# Fitting a nanobody to a PIN domain nuclease

A loop tyrosine, flanked in sequence by glycine and glutamine, is the landmark of this site on a PIN domain nuclease, part of a toxin-antitoxin system in Streptacidiphilus jiangxiensis. The binder is a 113-residue nanobody, numbered sequentially rather than by an antibody scheme. Every structure and outcome here comes from computation, with nothing measured at the bench.

Target sequence: MTSSSLRAVPDASAVLAFVFDEQGAHAVEQLLPVSAIGTDNLTEVLVRCHARGYQRTGQELAADLQALGLQVVNGTTADQAARAAELVHLSKLEKDKHNGRTLARGDGQALALAERLGLPVVTGDTLWTELQHLVQVQIALFR

Starting nanobody: QVQLVESGGGLVQPGRSLRLSCAASGYISSSYAMAWYRQAPGKQRELVASIASPRFAYYADSVKGRFTISRDNGKNTVYLQMNSLKPEDTAVYYCNVEGTDYWGQGTQVTVSS

Structure prediction before any mutation:
Amino acid sequence: MTSSSLRAVPDASAVLAFVFDEQGAHAVEQLLPVSAIGTDNLTEVLVRCHARGYQRTGQELAADLQALGLQVVNGTTADQAARAAELVHLSKLEKDKHNGRTLARGDGQALALAERLGLPVVTGDTLWTELQHLVQVQIALFR
Amino acid sequence: QVQLVESGGGLVQPGRSLRLSCAASGYISSSYAMAWYRQAPGKQRELVASIASPRFAYYADSVKGRFTISRDNGKNTVYLQMNSLKPEDTAVYYCNVEGTDYWGQGTQVTVSS
Repeated sequence: MTSSSLRAVPDASAVLAFVFDEQGAHAVEQLLPVSAIGTDNLTEVLVRCHARGYQRTGQELAADLQALGLQVVNGTTADQAARAAELVHLSKLEKDKHNGRTLARGDGQALALAERLGLPVVTGDTLWTELQHLVQVQIALFR
Repeated sequence: QVQLVESGGGLVQPGRSLRLSCAASGYISSSYAMAWYRQAPGKQRELVASIASPRFAYYADSVKGRFTISRDNGKNTVYLQMNSLKPEDTAVYYCNVEGTDYWGQGTQVTVSS
């Protein structure tokens, strides 16, 4: 039912690009009605919106995003949390190959959710495409 | 750094309209919300409107339905369309990149019969 209608897991960067009309925003907008996000990544989006001067409350922003079709996935399984931590760890083991860049906690959480749902993840961060060999789902850039 | 230049202010009669413009130099305007603040003599500066994108804008209650904020990222410019102006809208209007210390020098709007 909901899983048959879902086609992507956008990370925080994708959602922020839509909210602030950055490059690639229209592609993210088209995906929102078929997109899922975890509550941890939603929190990251809301915090970063406020840091960038968004004046409405996090509750109002979350409601607006859901009205546009973004599905919030409640709950994180222990396996999902462990997988997120493992991805962050594995990225750190390779950091020299990626100019010292590693996955943040939220990045691991978005990737682990995408793996749990069997859906591609959509991001603006090119590091993730360099890490495709670590993940079980397709990584796509929205810009 | 970022420089902000407001324009479009003036003296108008109540009920008339003005359109303010704020031209931004620099790289950060599309990554942050842009805002208009105003300050009347003897009062504190107050937020009038801010915009992240067309679907994500905020308005102070005193201006809802009368003012519209918009931005053109291609021109690095933010606008404030002010309709049905009232004497209490009289103030210096400032453009700001939210979350930063980047402010314009202001443009005077005077609404007087």

Each trial mutates the parent sequence, meaning the best design so far, and is judged against it.

## Trial 1

Q: Suppose we introduce E98G+G99V in CDR3. What happens to binding?

A: Predicted binding increases, and both mutations are kept. Glu98 rests on target Gly53 and hydrogen-bonds to Gln55, whereas Gly98 only grazes them. Gly99 brushes target Ala51, whereas Val99 packs against Arg52. CDR2 also gains contacts, and neither mutation can take the credit alone.

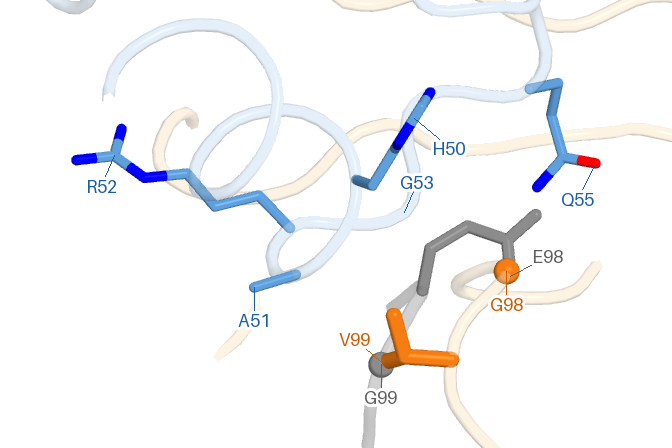
E98G+G99V near target Arg52, Gly53 and Gln55, with old side chains gray, new ones orange and target residues blue. In every panel, a dashed line is a polar contact in that particular model; the text goes by what most predictions agree on, which may be fewer bonds.

## Trial 2

Q: Does S31T in CDR1 improve binding, or is it a liability?

A: Neither; it is predicted to be neutral, and the parent sequence stands. Threonine turns a glancing contact with target Arg52 into packing, while other contacts come and go.

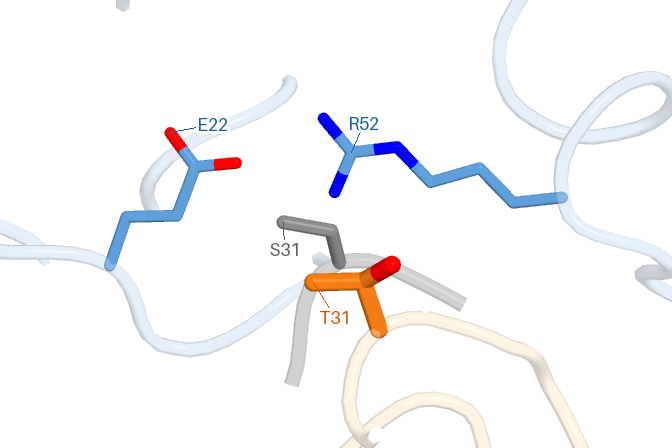
S31T beside target Glu22 and Arg52.

## Trial 3

Q: Tighter or looser binding after F56L in CDR2?

A: Looser, as modelled. The binder's Phe56 lies against target Phe18, Val19, Tyr54, Leu61 and Leu65. Leucine retains only Val19 and Tyr54 while adding Asp64, so it probably covers too little of this hydrophobic patch.

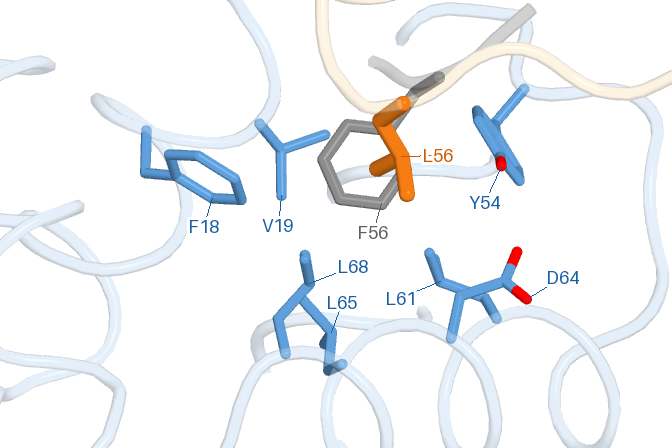
F56L among target Phe18, Val19, Tyr54, Leu61 and Leu65.

## Trial 4

Q: Which word fits the G98L variant's binding: stronger or weaker?

A: Much weaker, by prediction. Gly98 sits lightly against target Gly53 and Gln55, and with leucine the nanobody cannot be placed reliably. Crowding is plausible, but there are no contacts to confirm it.

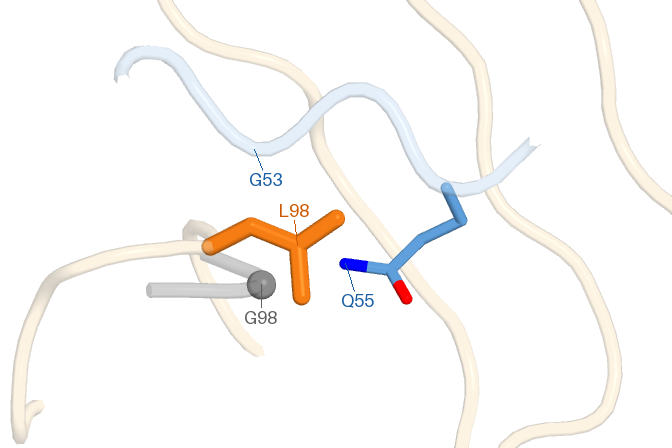
G98L beside target Gly53 and Gln55.

## Trial 5

Q: So if we introduce F56N, does binding go down?

A: Yes, predicted binding drops steeply, and no dependable arrangement of the complex emerges. A small polar amide presumably makes a poor substitute for a ring against the target's hydrophobic patch. Phe56 stays in the binder.

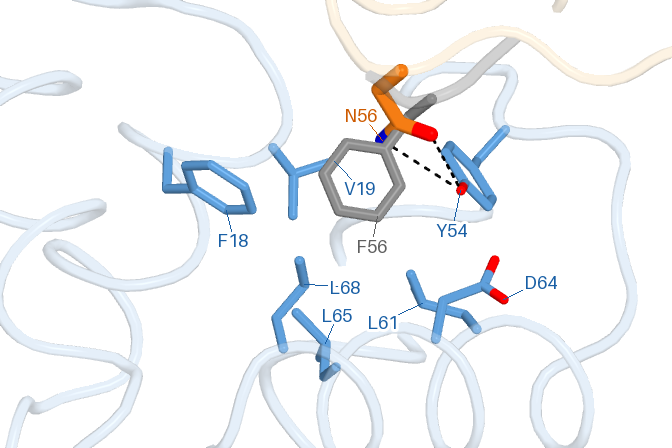
F56N among target Val19, Tyr54, Leu61 and Leu65.

## Trial 6

Q: Suppose we introduce R55K in CDR2. What happens to binding?

A: Computed binding stays put, so arginine remains. Lysine gives up packing against target Phe18 but preserves the salt bridge to Glu29, suggesting that positive charge matters more than exact shape.

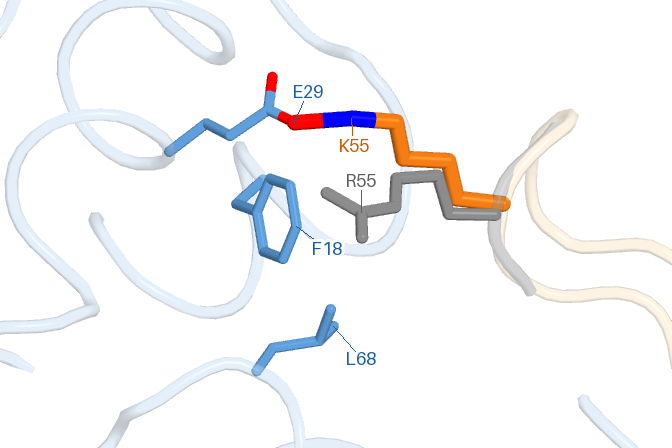
R55K with target Phe18, Glu29 and Leu68.

## Trial 7

Q: Does S30G in CDR1 improve binding, or is it a liability?

A: It improves predicted binding and joins the parent sequence. Ser30 only skims target Phe20, and glycine makes no lasting contact. The benefit may be indirect, through a change in loop shape: the binder's Ser31 gains target Phe20 and Glu22, and its Ala33 gains Tyr54, although its Tyr32 loses packing against Arg52.

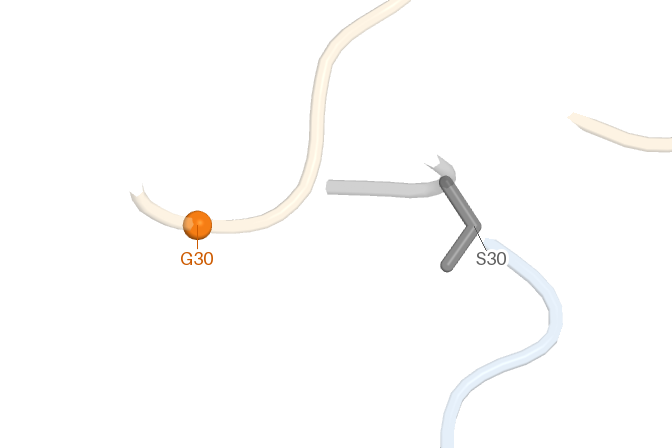
S30G, with the old binder laid onto the new pose and no target residue near enough to draw.

## Trial 8

Q: Tighter or looser binding after A52L in CDR2?

A: Tighter, as modelled, and the mutation carries forward. Alanine meets target Phe20 and Tyr54; leucine keeps both and also reaches Val19, Cys49 and Arg52. The larger hydrophobic side chain seems to fill space that a methyl group leaves empty.

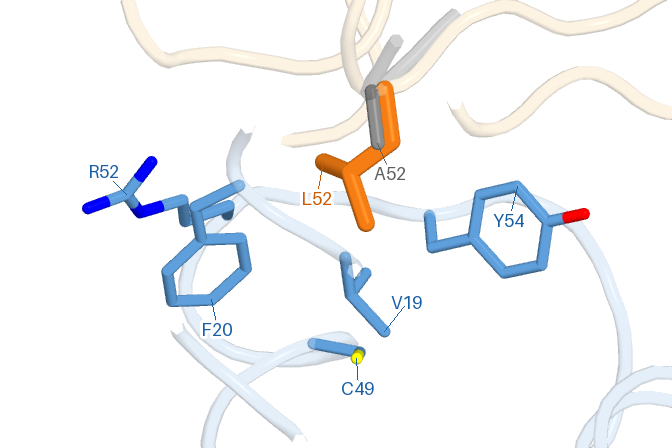
A52L among target Val19, Phe20, Cys49, Arg52 and Tyr54.

## Trial 9

Q: Pick the word for binding with Y58G in CDR2: stronger or weaker?

A: Stronger, by prediction, so Gly58 enters the parent sequence. Tyrosine packs against and hydrogen-bonds to target Arg56, whereas glycine makes a backbone hydrogen bond to Tyr54. The binder's Ser50 also settles against target Tyr54, Gln55 and Arg56. Some contacts disappear elsewhere, but removing the ring apparently lets this target loop fit more closely.

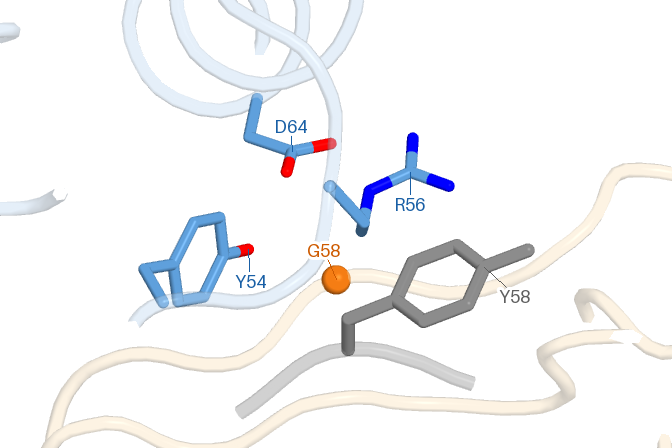
Y58G with target Tyr54, Arg56 and Asp64.

## Trial 10

Q: So if we introduce S53Y in CDR2, does binding go down?

A: Yes, computed binding falls sharply. Ser53 hydrogen-bonds to the backbone of target Val19 and leans on Phe20. Tyrosine touches Phe20 and Asp21 but loses that bond, probably because its hydroxyl sits much farther out.

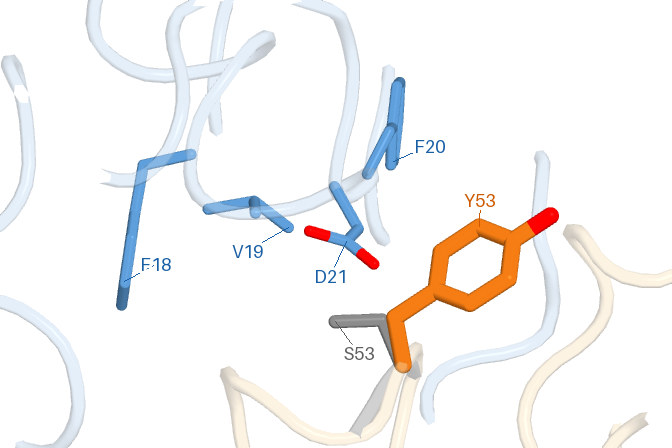
S53Y beside target Val19, Phe20 and Asp21.

## Trial 11

Q: Suppose we introduce S53F. What happens to binding?

A: Predicted binding decreases greatly. Phenylalanine packs against target Asp21, losing both the Val19 hydrogen bond and the Phe20 contact. Both aromatic substitutions suggest that this spot suits a small hydrogen-bonding side chain, and serine stays.

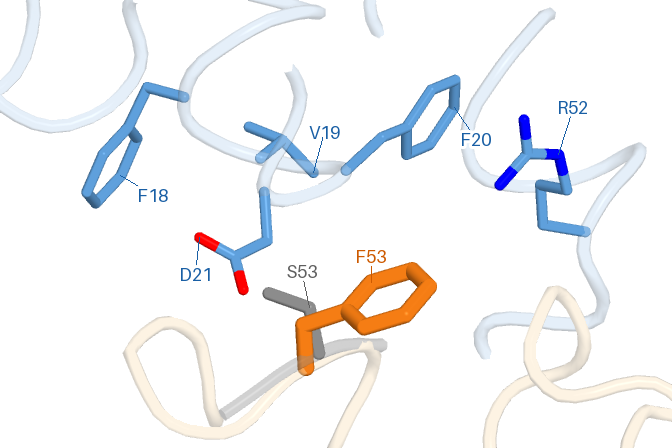
S53F with target Val19, Phe20, Asp21 and Arg52.

## Trial 12

Q: Does G98D improve binding, or is it a liability?

A: It is a predicted liability. In the current parent sequence, the Gly98 backbone hydrogen-bonds to target Gln55, while aspartate merely brushes Gly53 and Gln55. The binder also loses the packing of Ala33 on target Tyr54 and Ser50 on target Arg56, hinting that the added side chain disturbs the wider fit.

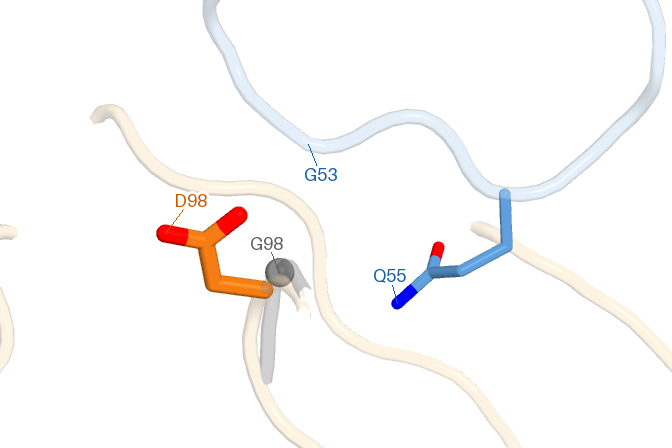
G98D beside target Gly53 and Gln55.

## Trial 13

Q: Tighter or looser binding after Y32H in CDR1?

A: Neither, really, as modelled, so tyrosine remains. Either ring makes only slight contact with target Arg52, which probably leaves little to gain or lose in the exchange.

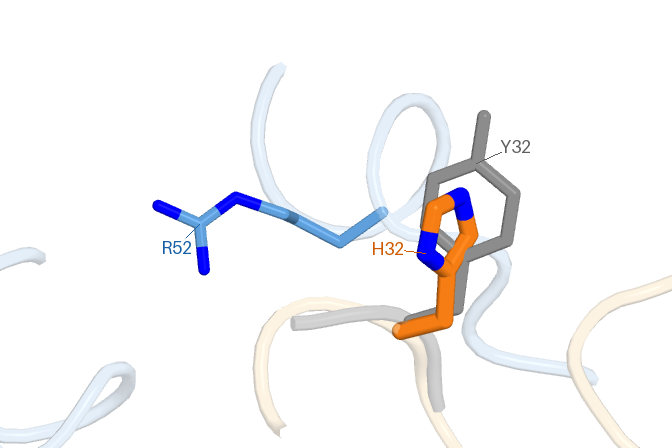
Y32H beside target Arg52.

## Trial 14

Q: Which word fits the L52I variant's binding: stronger or weaker?

A: Neither; the predictions are about equal, and leucine is retained. Isoleucine loses target Arg52 but keeps Val19, Phe20, Cys49 and Tyr54, so covering those largely hydrophobic residues appears to be what counts.

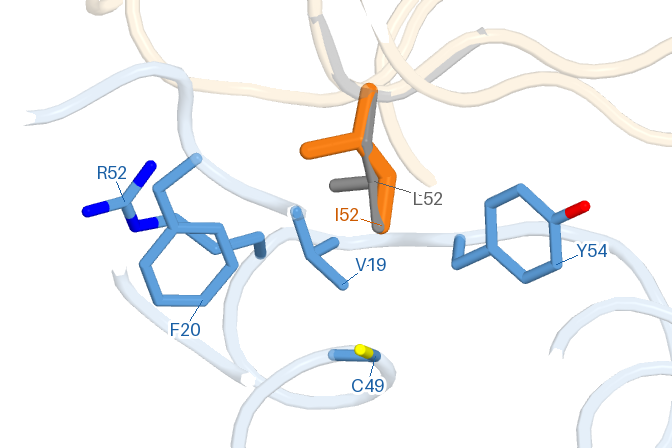
L52I among target Val19, Phe20, Cys49, Arg52 and Tyr54.

## Trial 15

Q: So if we introduce A33H+P54D, in CDR1 and CDR2, does binding go down?

A: Yes, predicted binding drops heavily, leaving no trustworthy pose. In the parent sequence, Ala33 bonds backbone to backbone with target Arg52, packs against Gly53 and Tyr54, and hydrogen-bonds to Gln55. The binder's Pro54 hardly reaches target Asp21. Histidine may crowd a snug spot, or aspartate may repel Asp21 and loosen CDR2; this trial cannot separate the causes.

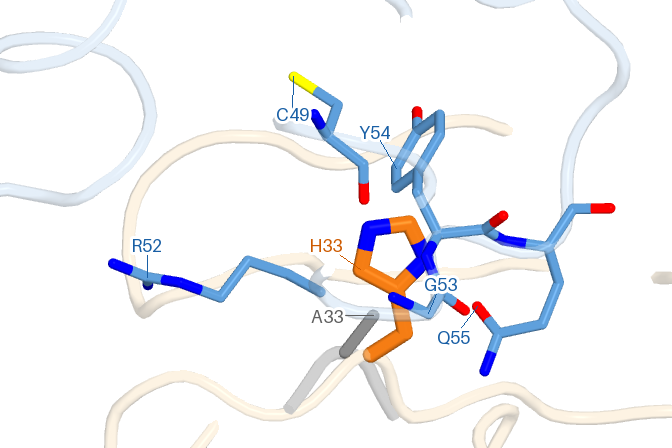
A33H near target Arg52, Gly53, Tyr54 and Gln55, with the variant laid onto the earlier design's pose.

## Trial 16

Q: Suppose we introduce G98L into the current parent sequence. What happens to binding?

A: Computed binding decreases steeply, as in trial 4. This time leucine packs against target Gln55, replacing glycine's backbone hydrogen bond. The binder's Ser50 loses packing on target Gln55 and Arg56, and its Arg55 loses Ala25, so the bulk seems to displace contacts elsewhere.

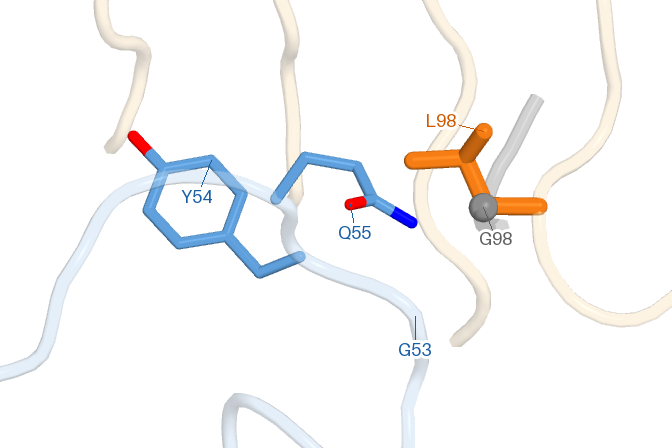
G98L with target Gly53, Tyr54 and Gln55.

## Trial 17

Q: Does S31T improve binding in this parent sequence, or is it a liability?

A: Neither; it is again predicted to be neutral and is not kept. Both side chains lie against target Arg52. The binder's Ser50 gains a hydrogen bond to the backbone of target Gln55 while Gly98 loses its bond to that residue, so that bond alone is unlikely to explain glycine's advantage.

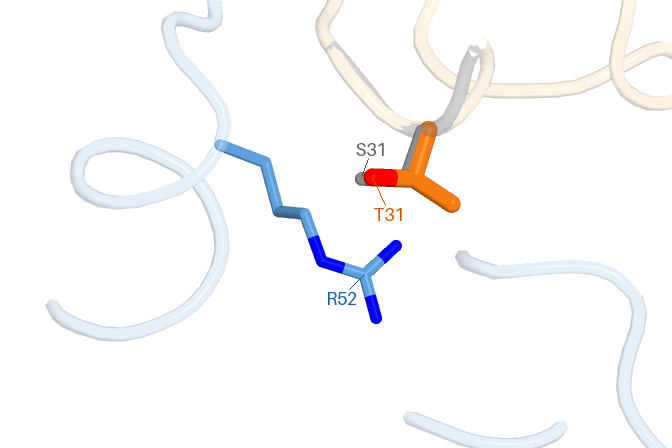
S31T beside target Arg52.

## The resulting design

The best design carries S30G+A52L+Y58G+E98G+G99V. It is predicted to bind far better than the starting nanobody, and its interface is modelled with confidence.

Final sequence: QVQLVESGGGLVQPGRSLRLSCAASGYISGSYAMAWYRQAPGKQRELVASILSPRFAGYADSVKGRFTISRDNGKNTVYLQMNSLKPEDTAVYYCNVGVTDYWGQGTQVTVSS

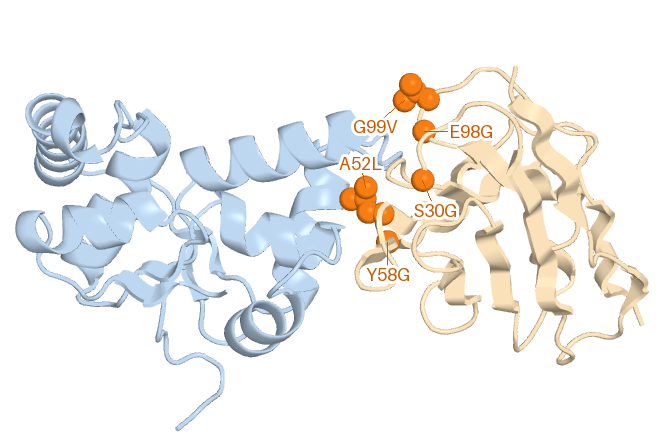
The whole final complex, with the target pale blue, the binder pale orange and side chains that differ from the start as orange spheres.

## What this target wants

The predictions favor a hydrophobic core supplied by CDR2. Binder position 52 suits leucine or isoleucine against target Val19, Phe20, Cys49 and Tyr54. Position 56 prefers phenylalanine, spanning target Val19, Tyr54 and the helical Leu61, Leu65 and Leu68. Alongside, they favor serine at 53 to bond with the target's Val19 backbone, and accept arginine or lysine at 55 opposite target Glu29.

Along the target's Arg52 to Arg56 stretch, the modelled interface relies on small residues and backbone hydrogen bonds, with the binder supplying Ala33, Ser50, Gly58 and Gly98. Glycine is also favored at binder position 30, while 31 and 32 tolerate the conservative changes tried.

In the binder, the predictions argue against aromatic rings at 53, leucine or especially asparagine at 56, aspartate or especially leucine at 98, and the combination A33H+P54D.